# Reading a Nanobody Interface on a DUF6894 Domain-Containing Protein

The target is a DUF6894 domain-containing protein from Microvirga, and the binder is a nanobody.

Target sequence: MRCFFYLVNDQETILDDTGVEVADLETATVQARKAIAELRQDDEDALENWSGWRLDIVCPEGSLLHSLNLVATLH

Starting nanobody: QVQLQESGGGLVQPGGSLRLSCAASGLSSRILRMGWFRQAPGKEREFVAMIRFFFGITDYADSVKGRFTISRDNGKNTVYLQMDSLKPEDTAVYYCAASRGWSGYGRRESDYASWGQGTQVTVSS

Here is the predicted structure of the unmutated complex.
């Protein structure tokens, strides 16, 4: 299935014009969590820089499949 | 404002290898895509390779597929272009580019907001 990954906060939306082909939503979510963790792990200021942002996983028809808060996604 | 600095250019024999680096500084914390373009003498600047942050999606010009590899340091705003099996036609000034979004497909100059000064790569006997 093709999924699109938008970055969204109160002020702006960064659209994904290309998308990613994944086996299913569970796979897309696992990979999204990994990408967010890498972003926070390698940037001391990531919590400040991405505060208030979420990652929205969207289908080709425009429906929201899942949403992850960038700051709160890590345990 | 994002500042991009290329390095690693030089003179190499045909069949040789080089590794270019591009480091981003300044307001670089939300760069989401970086790419490489090149301009040979007397030609227009052309797309070489692109890497999109998150999932590490890459794309390459047909002329370099299988010979060049774009990669990124994990979580850093530094990208590399590993150039193997270099040919004389790869001789050009190589430019790094960056954008804070994924608008477009990343193959056009207009898809990028920030540009480096360029590094010379020369492939000659």
């Amino acid at each position: 299935m093709r999924c699109f990954f938008y970055l969204v906060n109160d002020q702006e939306t960064i659209l994904d014009d290309t998308g990613v082909e994944v086996a299913d939503l569970e796979t897309a979510t696992v990979q999204a969590r990994k990408a967010i963790a890498e972003l926070r792990q390698d940037d001391e200021d990531a919590l400040e820089n991405w505060s208030g942002w979420r990652l929205d996983i969207v289908c080709p028809e425009g429906s929201l499949l899942h949403s992850l808060n960038l700051v709160a996604t890590l345990h | 404002q994002v500042q991009l600095q290329e390095s690693g250019g030089g003179l190499v024999q045909p069949g040789g290898s080089l590794r270019l680096s591009c480091a981003a500084s300044g307001l670089s914390s939300r760069i989401l895509r970086m790419g490489w373009f090149r301009q040979a003498p007397g030609k227009e600047r052309e797309f070489v390779a692109m890497i999109r942050f998150f999932f590490g999606i890459t794309d390459y010009a047909d002329s370099v597929k299988g010979r060049f590899t774009i990669s990124r340091d994990n979580g850093k705003n530094t990208v590399y272009l590993q150039m193997d099996s270099l040919k004389p036609e790869d001789t050009a000034v190589y430019y790094c580019a960056a954008s804070r979004g994924w608008s477009g497909y990343g193959r056009r100059e207009s898809d990028y907001a920030s540009w480096g000064q360029g590094t010379q790569v020369t492939v000659s006997s």

Every structure and every change in binding described here comes from a structure prediction model, and none has been measured in the lab.

## F54→Y and F55→P

Residues are counted straight along each chain. The first mutant changes two neighbours in CDR2, the second of the nanobody's three binding loops. F54 becomes tyrosine and F55 becomes proline. The model gives no reliable placement for the starting design on the target, so we cannot say what either phenylalanine touches.

Binding of this binder to the target, given F54→Y and F55→P, is predicted to rise sharply. The mutant becomes the parent for what follows. Binder Y54 now lies against E38, L39 and D42 of the target and hydrogen-bonds to D42, while binder P55 rests on F5 and V20. A likely reason is that tyrosine adds a polar hydroxyl to an aromatic ring, which suits a patch that mixes a leucine with two acids. The two substitutions arrive together, so neither can claim the gain.

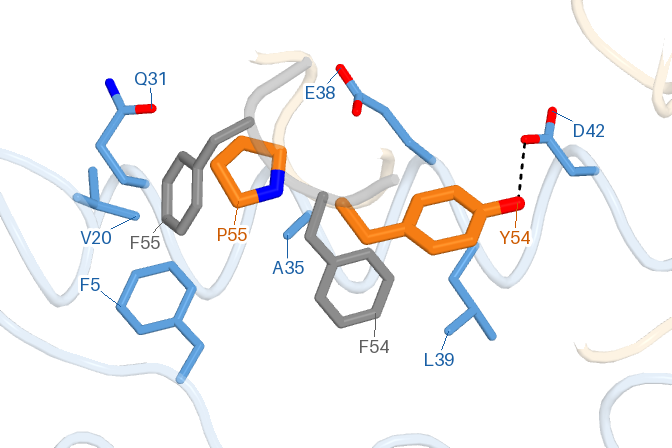
Close-up of F54→Y and F55→P, with the old side chains in gray, the new ones in orange and target residues including F5, V20, E38, L39 and D42 in blue. Throughout, dashed lines are the polar contacts of just the one model drawn; the discussion ignores those that don't recur across predictions.

## R52→F and Y54→F

Both substitutions are again in CDR2. In the parent, binder R52 forms a salt bridge with target D16. Binder Y54 makes the contacts just described, including its hydrogen bond to D42.

The predicted consequence of R52→F with Y54→F is strongly weakened binding, and the parent stays as it was. The model no longer finds a dependable position for either new side chain. Phenylalanine has neither a charge to pair with D16 nor a hydroxyl to offer D42, so the loss of both polar partnerships probably matters. The pair does not tell us which loss costs more.

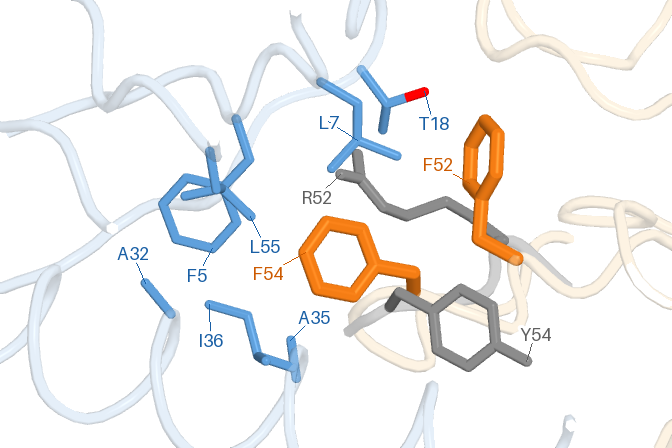
Close-up of Y54→F and R52→F, with target residues including F5, L7, T18, A35 and L55.

## Y54→S and W102→F

This mutant touches two loops. Y54 in CDR2 becomes serine. W102 in CDR3, the third loop, becomes phenylalanine. In the parent, the W102 side chain sits against F5, L7 and D16 of the target, and its backbone hydrogen-bonds with the backbone of D17.

Under the Y54→S, W102→F variant, interaction with the target is predicted to be strongly disfavoured, and the parent is kept. Neither new residue has a trustworthy placement. Serine keeps a hydroxyl but loses the aromatic ring, and phenylalanine is smaller than tryptophan, so both positions probably give up contact surface. Their separate shares remain unknown.

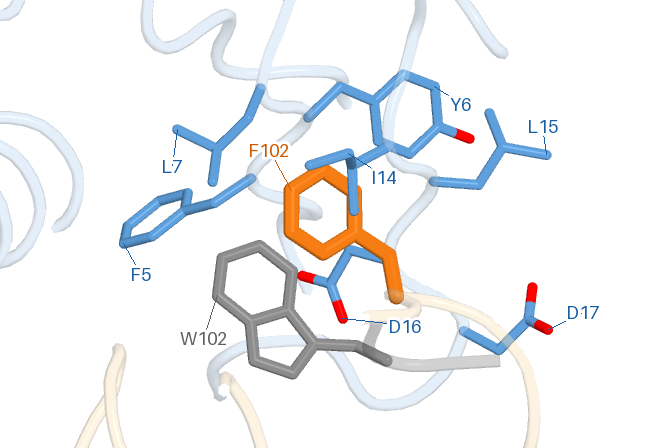
Close-up of W102→F, with the variant laid onto the earlier design's pose and target residues including F5, L7, D16 and D17 drawn.

## Y105→V

Here a single CDR3 residue changes. In the parent, binder Y105 lies against D17 and T18 in a loop of the target. Valine is smaller and has no ring or hydroxyl.

Binding of this binder to the target, given Y105→V, is predicted to stay about level, so the parent is not replaced. V105 only grazes D17. The tyrosine's contact is visible in the model but seems to contribute little, perhaps because it lies against the target without a hydrogen bond.

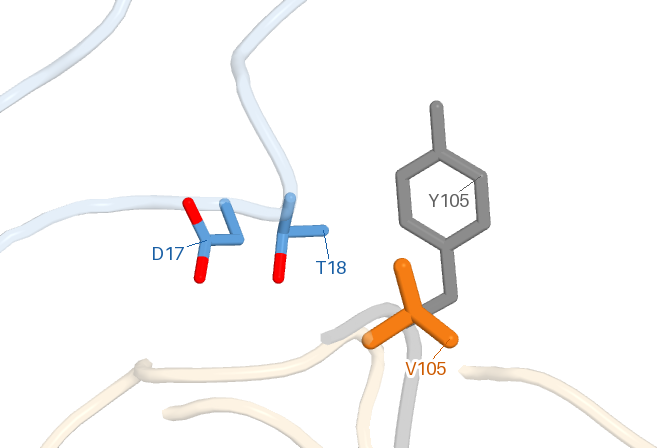
Close-up of Y105→V beside target residues D17 and T18.

## R30→I and I57→Q

R30 sits in CDR1, the first loop. In the parent it forms a salt bridge with target E12 and lies along the rings of W50 and W53. I57, in CDR2, makes only slight contact with G19 and V20. The mutant places isoleucine at 30 and glutamine at 57.

The predicted consequence of R30→I with I57→Q is weakened binding, a plain loss rather than a collapse, and the parent remains. I30 still touches W50, and Q57 gains a hydrogen bond to T18. Binder R100 also moves into a salt bridge with E12. A likely reason for the loss is that isoleucine has no charge of its own for E12, with R100 making up for that only in part. The effect of I57→Q cannot be separated out.

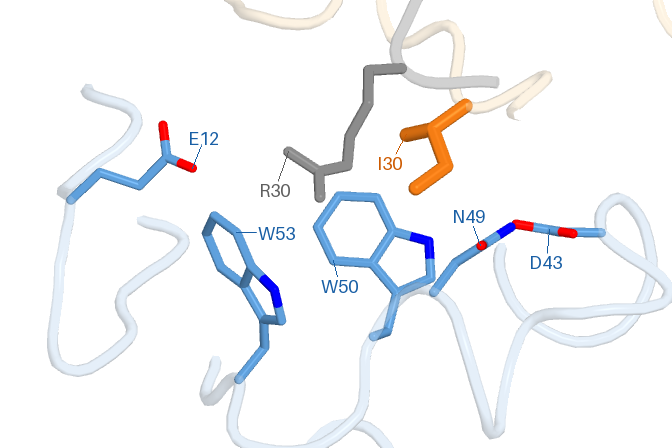
Close-up of R30→I, with target residues including E12, N49, W50 and W53.

## S29→H and G56→D

S29 in CDR1 brushes W50 in the parent, and G56 in CDR2 just reaches E38. Histidine replaces the serine and aspartate replaces the glycine.

Under the S29→H, G56→D variant, interaction with the target is predicted to be favoured, a plain improvement, and this mutant becomes the new parent. H29 now rests against N49, which is reasonable for a larger side chain that can still make polar contacts. D56 looks less comfortable, because its negative charge lies close to that of E38. Elsewhere, I57 picks up contact with T18 while Y105 loses it. The gain belongs to the pair, and the contacts offer no clear argument for D56.

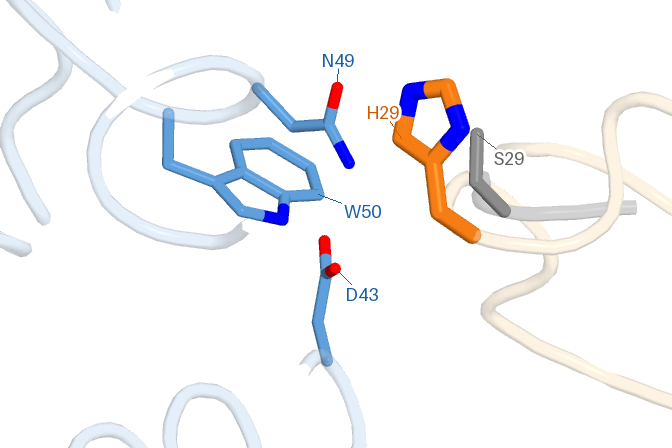
Close-up of S29→H beside target residues D43, N49 and W50.

## R30→K and G104→S

The new parent keeps R30's salt bridge with E12 and its contact with W50 and W53. In CDR3, the backbone of G104 hydrogen-bonds to D17. Lysine at 30 keeps the positive charge, and serine at 104 adds a small polar side chain.

Binding of this binder to the target, given R30→K and G104→S, is predicted to drop sharply, and the parent is retained. K30 hydrogen-bonds to the backbone of N49 and still touches W50, but its salt bridge with E12 is gone. S104 keeps the backbone hydrogen bond to D17, yet W102 loses its own backbone link there and Y105 comes away. A positive charge at 30 is apparently not enough if it fails to pair with E12, though G104→S may share the blame.

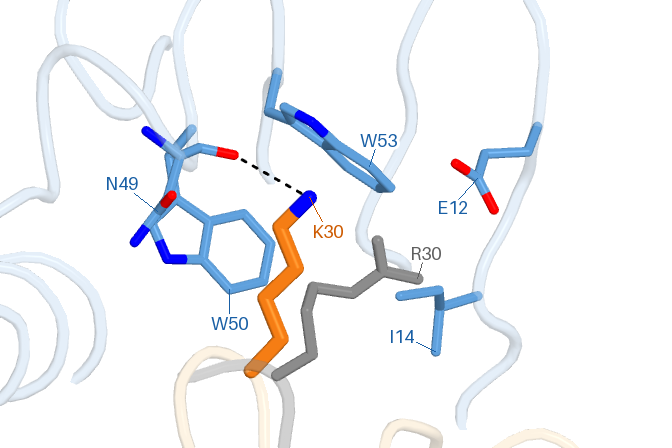
Close-up of R30→K, with target residues including E12, N49, W50 and W53.

## H29→S and Y54→F

This mutant returns position 29 to serine and places phenylalanine at 54. In the parent, H29 lies against N49. Y54 touches A35, E38, L39 and D42 and keeps its hydrogen bond to D42.

The predicted consequence of H29→S with Y54→F is strongly weakened binding, so the parent stands. F54 keeps only A35 and L39, the nonpolar part of its surroundings, and S29 just grazes N49. Other contacts shift too: L32 reaches W50 and Y105 reaches T18, but P55 leaves V20, I57 leaves T18, and framework residue R72 loses a salt bridge with D42. The missing hydroxyl at 54 is a plausible cause, but the pair cannot prove it.

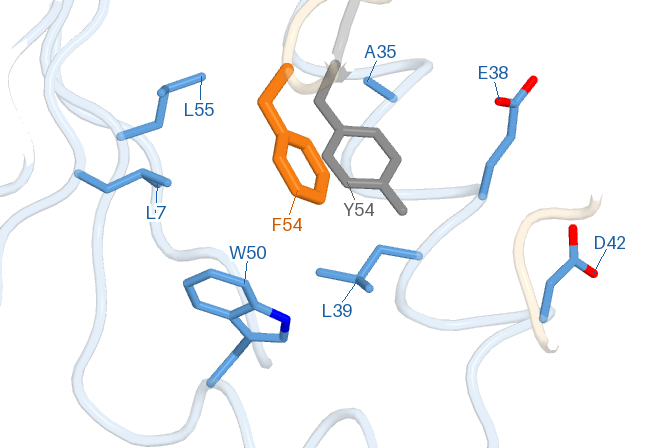
Close-up of Y54→F, with target residues including A35, E38, L39 and D42.

## P55→Y and Y105→W

P55 rests on F5 and V20 of the target, and Y105 lies against D17. Both are exchanged for large aromatic residues, tyrosine in CDR2 and tryptophan in CDR3.

Under the P55→Y, Y105→W variant, interaction with the target is predicted to be strongly disfavoured, and the parent does not change. The model offers no settled position for either residue. Both side chains are bulkier than those they replace and may be too large for the space available, but this is a guess, since there are no new contacts to inspect.

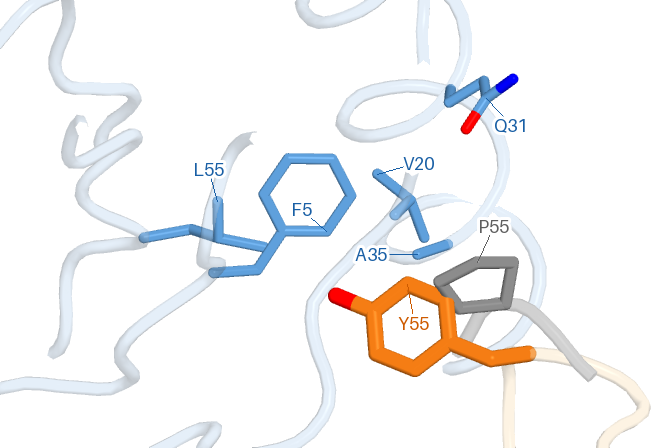
Close-up of P55→Y, with target residues including F5, V20, A35 and L55.

## L32→F and G101→A

L32 in CDR1 sits against L7 and I14, a nonpolar part of the target. G101 in CDR3 comes just within reach of I14. Phenylalanine and alanine are both larger than the residues they replace.

Binding of this binder to the target, given L32→F and G101→A, is predicted to drop sharply, and the parent is carried on. At first sight this is surprising, because F32 keeps L7 and I14 and adds L39 and W50. The cost appears elsewhere. R30 leaves W53, I57 leaves T18, and W102 loses its backbone hydrogen bond with D17. The added bulk may push neighbouring contacts out of place, so more contact at one residue need not mean a better interface.

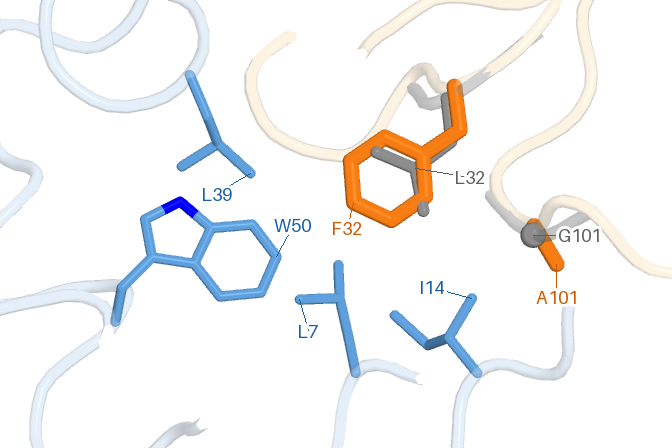
Close-up of L32→F and G101→A, with target residues L7, I14, L39 and W50.

## L32→R and R52→P

The same leucine now becomes arginine, while R52, the salt-bridge partner of D16, becomes proline.

The predicted consequence of L32→R with R52→P is strongly weakened binding, and the parent holds. Neither replacement is placed with any certainty. The mutant puts a charge where the parent has a nonpolar side chain facing L7 and I14, and removes the charge that faces D16. Either change could plausibly hurt, and the pair does not separate them.

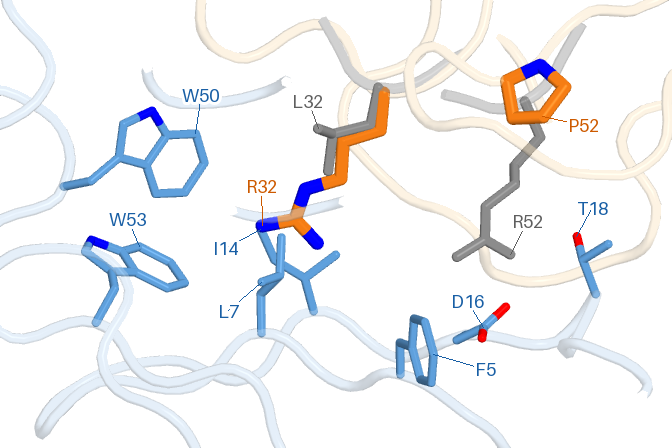
Close-up of L32→R and R52→P, with the variant laid onto the earlier design's pose and target residues including L7, I14, D16 and W50 drawn.

## Y54→F

This mutant tests position 54 alone. The substitution removes one hydroxyl and leaves the ring. The parent's Y54 touches A35, E38, L39 and D42 and hydrogen-bonds to D42.

Under the Y54→F variant, interaction with the target is predicted to be strongly disfavoured, so the parent keeps its tyrosine. F54 still meets A35 and L39, but its contacts with E38 and D42 disappear. R72 loses its salt bridge with D42, P55 leaves V20 and I57 leaves T18, although W102 gains Y6 and Y105 gains T18. With nothing else changed, the large loss can be assigned to this substitution, and the missing hydrogen bond is its likeliest source.

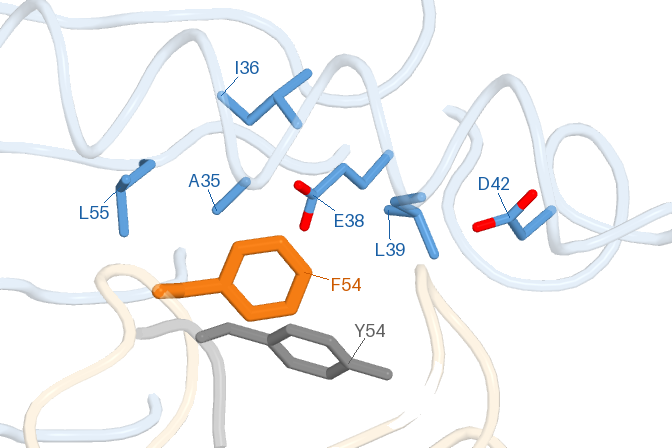
Close-up of Y54→F, with target residues including A35, E38, L39 and D42.

## R30→Y and G104→L

Tyrosine replaces the arginine that pairs with E12 and lies along W50 and W53. Leucine replaces the glycine whose backbone hydrogen-bonds to D17.

Binding of this binder to the target, given R30→Y and G104→L, is predicted to drop sharply, and the parent is unchanged. The model cannot place either new residue with confidence. Tyrosine might suit the two tryptophans, but it brings no positive charge for E12. Leucine also adds bulk where glycine has no side chain, so the cause remains shared.

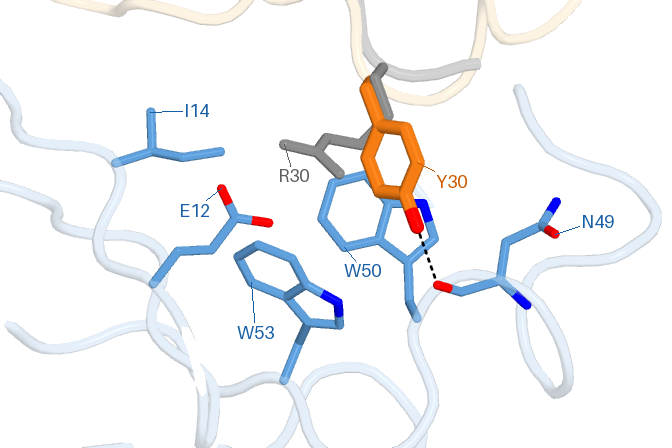
Close-up of R30→Y, with target residues including E12, N49, W50 and W53.

## P55→D

Position 55 is now changed by itself. The parent's proline rests on F5 and V20, and the mutant puts an acid there.

The predicted consequence of P55→D is strongly weakened binding, and the parent keeps P55. D55 has no dependable placement. A negative charge is a poor match for a phenylalanine and a valine, which is the simplest explanation for a loss that here belongs to one substitution.

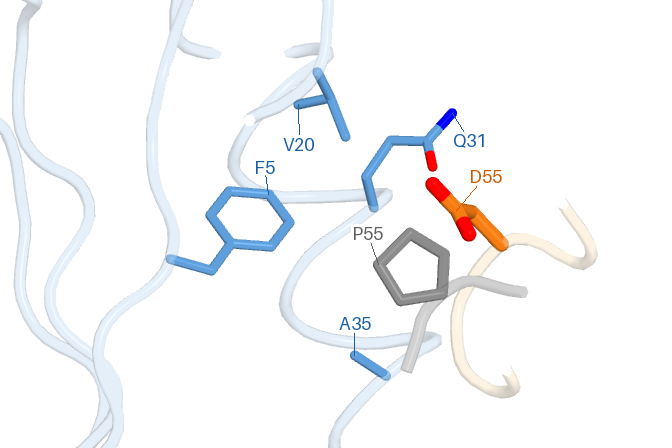
Close-up of P55→D, with target residues F5, V20, Q31 and A35.

## R30→A and G104→F

Alanine cuts the R30 side chain back to a stub, and phenylalanine puts a large ring at G104. The parent contacts at stake are the salt bridge with E12, the contact with W50 and W53, and the backbone hydrogen bond to D17.

Under the R30→A, G104→F variant, interaction with the target is predicted to be strongly disfavoured, and the parent survives. No reliable arrangement emerges for either residue. Alanine has neither the charge nor the reach of arginine, which probably contributes, but the ring at 104 may do as much harm.

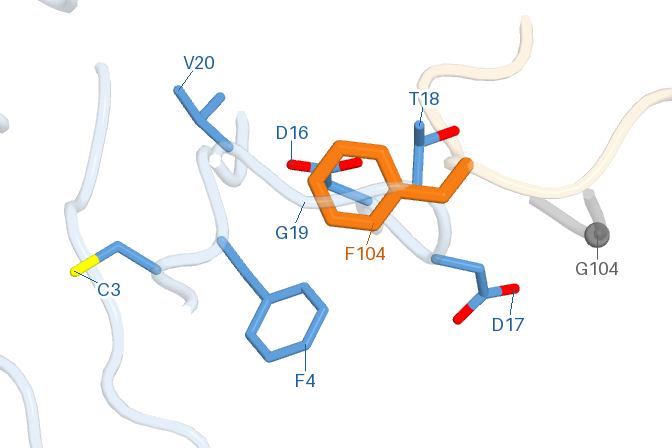
Close-up of G104→F, with the variant laid onto the earlier design's pose and target residues including D16, D17, T18 and G19 drawn.

## R30→F

This mutant changes R30 alone, giving up its charge for an aromatic ring.

Binding of this binder to the target, given R30→F, is predicted to drop sharply, and the parent keeps its arginine. F30 lies against N49 and W50, and binder R100 takes up a salt bridge with E12. Even so, the replacement falls well short. Arginine probably earns its place by combining charge with contact along the tryptophans, which phenylalanine cannot do.

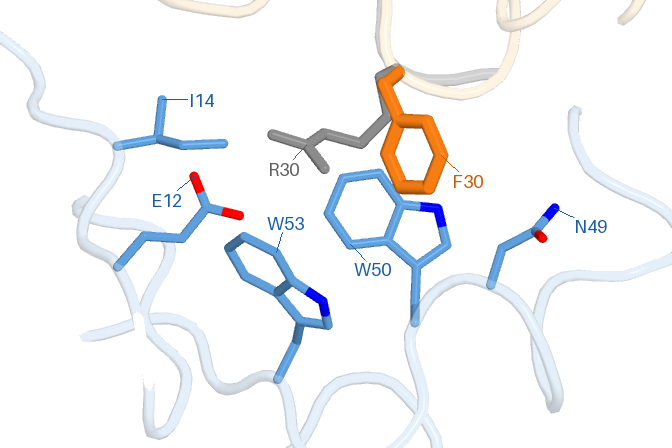
Close-up of R30→F, with target residues including E12, N49, W50 and W53.

## M34→R

M34 belongs to CDR1 but has no steady contact with the target. The mutant replaces this nonpolar residue with a charged one.

The predicted consequence of M34→R is strengthened binding, a plain gain, and the mutant becomes the parent. R34 makes no steady contact with the target either, so the interface does not explain the improvement. An indirect effect within the nanobody is possible, but nothing here demonstrates it.

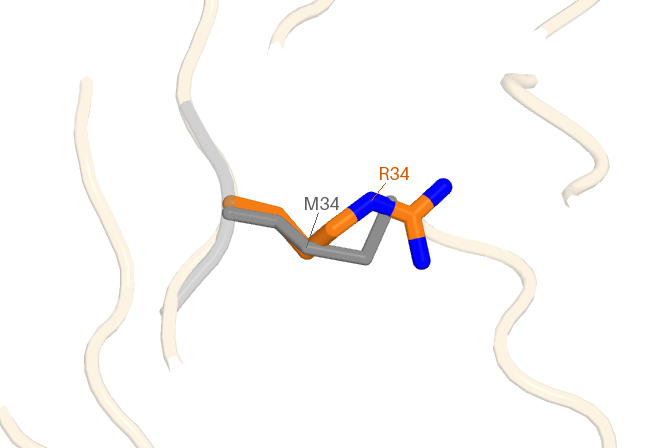
Close-up of M34→R, where no target residue is close enough to be drawn.

## H29→S and Y54→F, on the R34 parent

An earlier pair is now made in the new parent. H29 here touches both N49 and W50, and Y54 keeps its four neighbours and its hydrogen bond to D42.

Under the H29→S, Y54→F variant, interaction with the target is predicted to be strongly disfavoured, so the parent remains. This time neither new residue has a trustworthy position. The result agrees with Y54→F alone in the previous parent, where losing the hydroxyl is costly. What H29→S adds is still unclear.

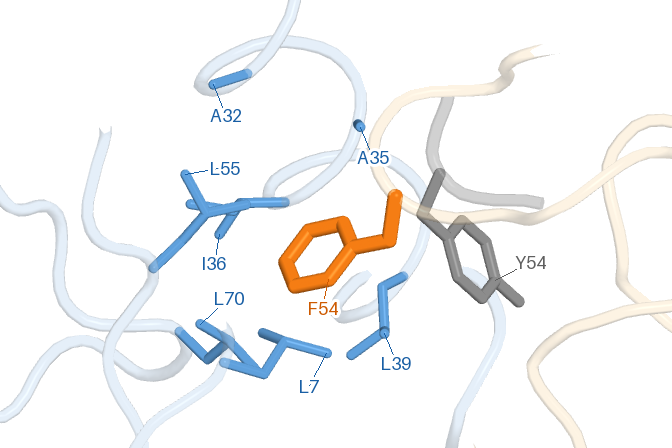
Close-up of Y54→F, with target residues including L7, A35, L39 and L55.

## Y54→T and I57→F

Threonine at 54 keeps a hydroxyl but drops the ring. I57, which skims T18, G19 and V20, becomes phenylalanine.

Binding of this binder to the target, given Y54→T and I57→F, is predicted to drop sharply, and the parent is not replaced. Neither residue is placed with confidence. Threonine is probably too small to cover what tyrosine covers, though the new ring at 57 may also contribute.

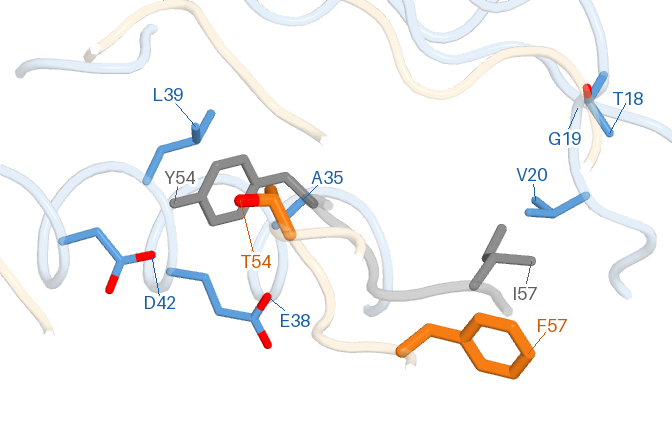
Close-up of Y54→T and I57→F, with target residues including T18, V20, E38, L39 and D42.

## The design that stands at the end

The best design is the M34→R mutant. It differs from the start by S29→H, M34→R, F54→Y, F55→P and G56→D, and its binding is predicted to be far stronger. The modelled interface deserves only moderate confidence.

Final nanobody: QVQLQESGGGLVQPGGSLRLSCAASGLSHRILRRGWFRQAPGKEREFVAMIRFYPDITDYADSVKGRFTISRDNGKNTVYLQMDSLKPEDTAVYYCAASRGWSGYGRRESDYASWGQGTQVTVSS

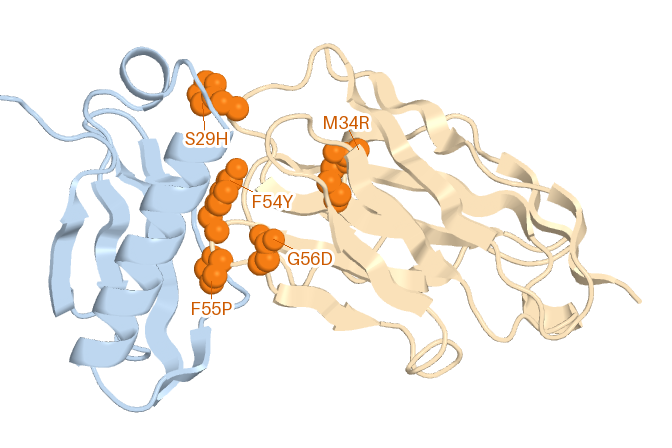
The whole final complex, with the target in pale blue, the binder in pale orange and the side chains that differ from the start as orange spheres.

## What this target wants from a binder

The predictions favor a binder that meets the target's acids with matching partners and its nonpolar patches with compact, uncharged side chains.

Position 54 gives the firmest lesson. It needs an aromatic ring and a hydroxyl together, to cover A35 and L39 while hydrogen-bonding to D42. Phenylalanine fails there even as a lone substitution. Serine and threonine fail too, though only alongside other changes.

Position 30 favors arginine, which pairs with E12 and lies along W50 and W53. Phenylalanine alone is much worse, and isoleucine, lysine, tyrosine and alanine all lose ground in pairs. At 52, arginine faces D16, and both mutants without it fare badly, again in pairs. Framework R72 adds a salt bridge with D42.

Position 55 favors a compact nonpolar residue against F5 and V20. Aspartate is clearly poor, while tyrosine is doubtful because it was tried with a second change. Leucine at 32 likewise suits L7 and I14, although its replacements never appear alone.

In CDR3, W102 covers F5 and L7, and the backbones of W102 and G104 hydrogen-bond to D17. It seems prudent to keep the tryptophan and the glycine, but neither is tested alone. Y105 is more tolerant, since valine does about as well.

Histidine at 29 and aspartate at 56 come in together, so their merits stay unresolved, and an acid beside E38 is not a feature to copy without testing. Arginine at 34 helps in the predictions for reasons the contacts do not show. Above all, the predictions warn against trading a polar partner for extra nonpolar surface, and against judging a substitution only by the contacts it adds.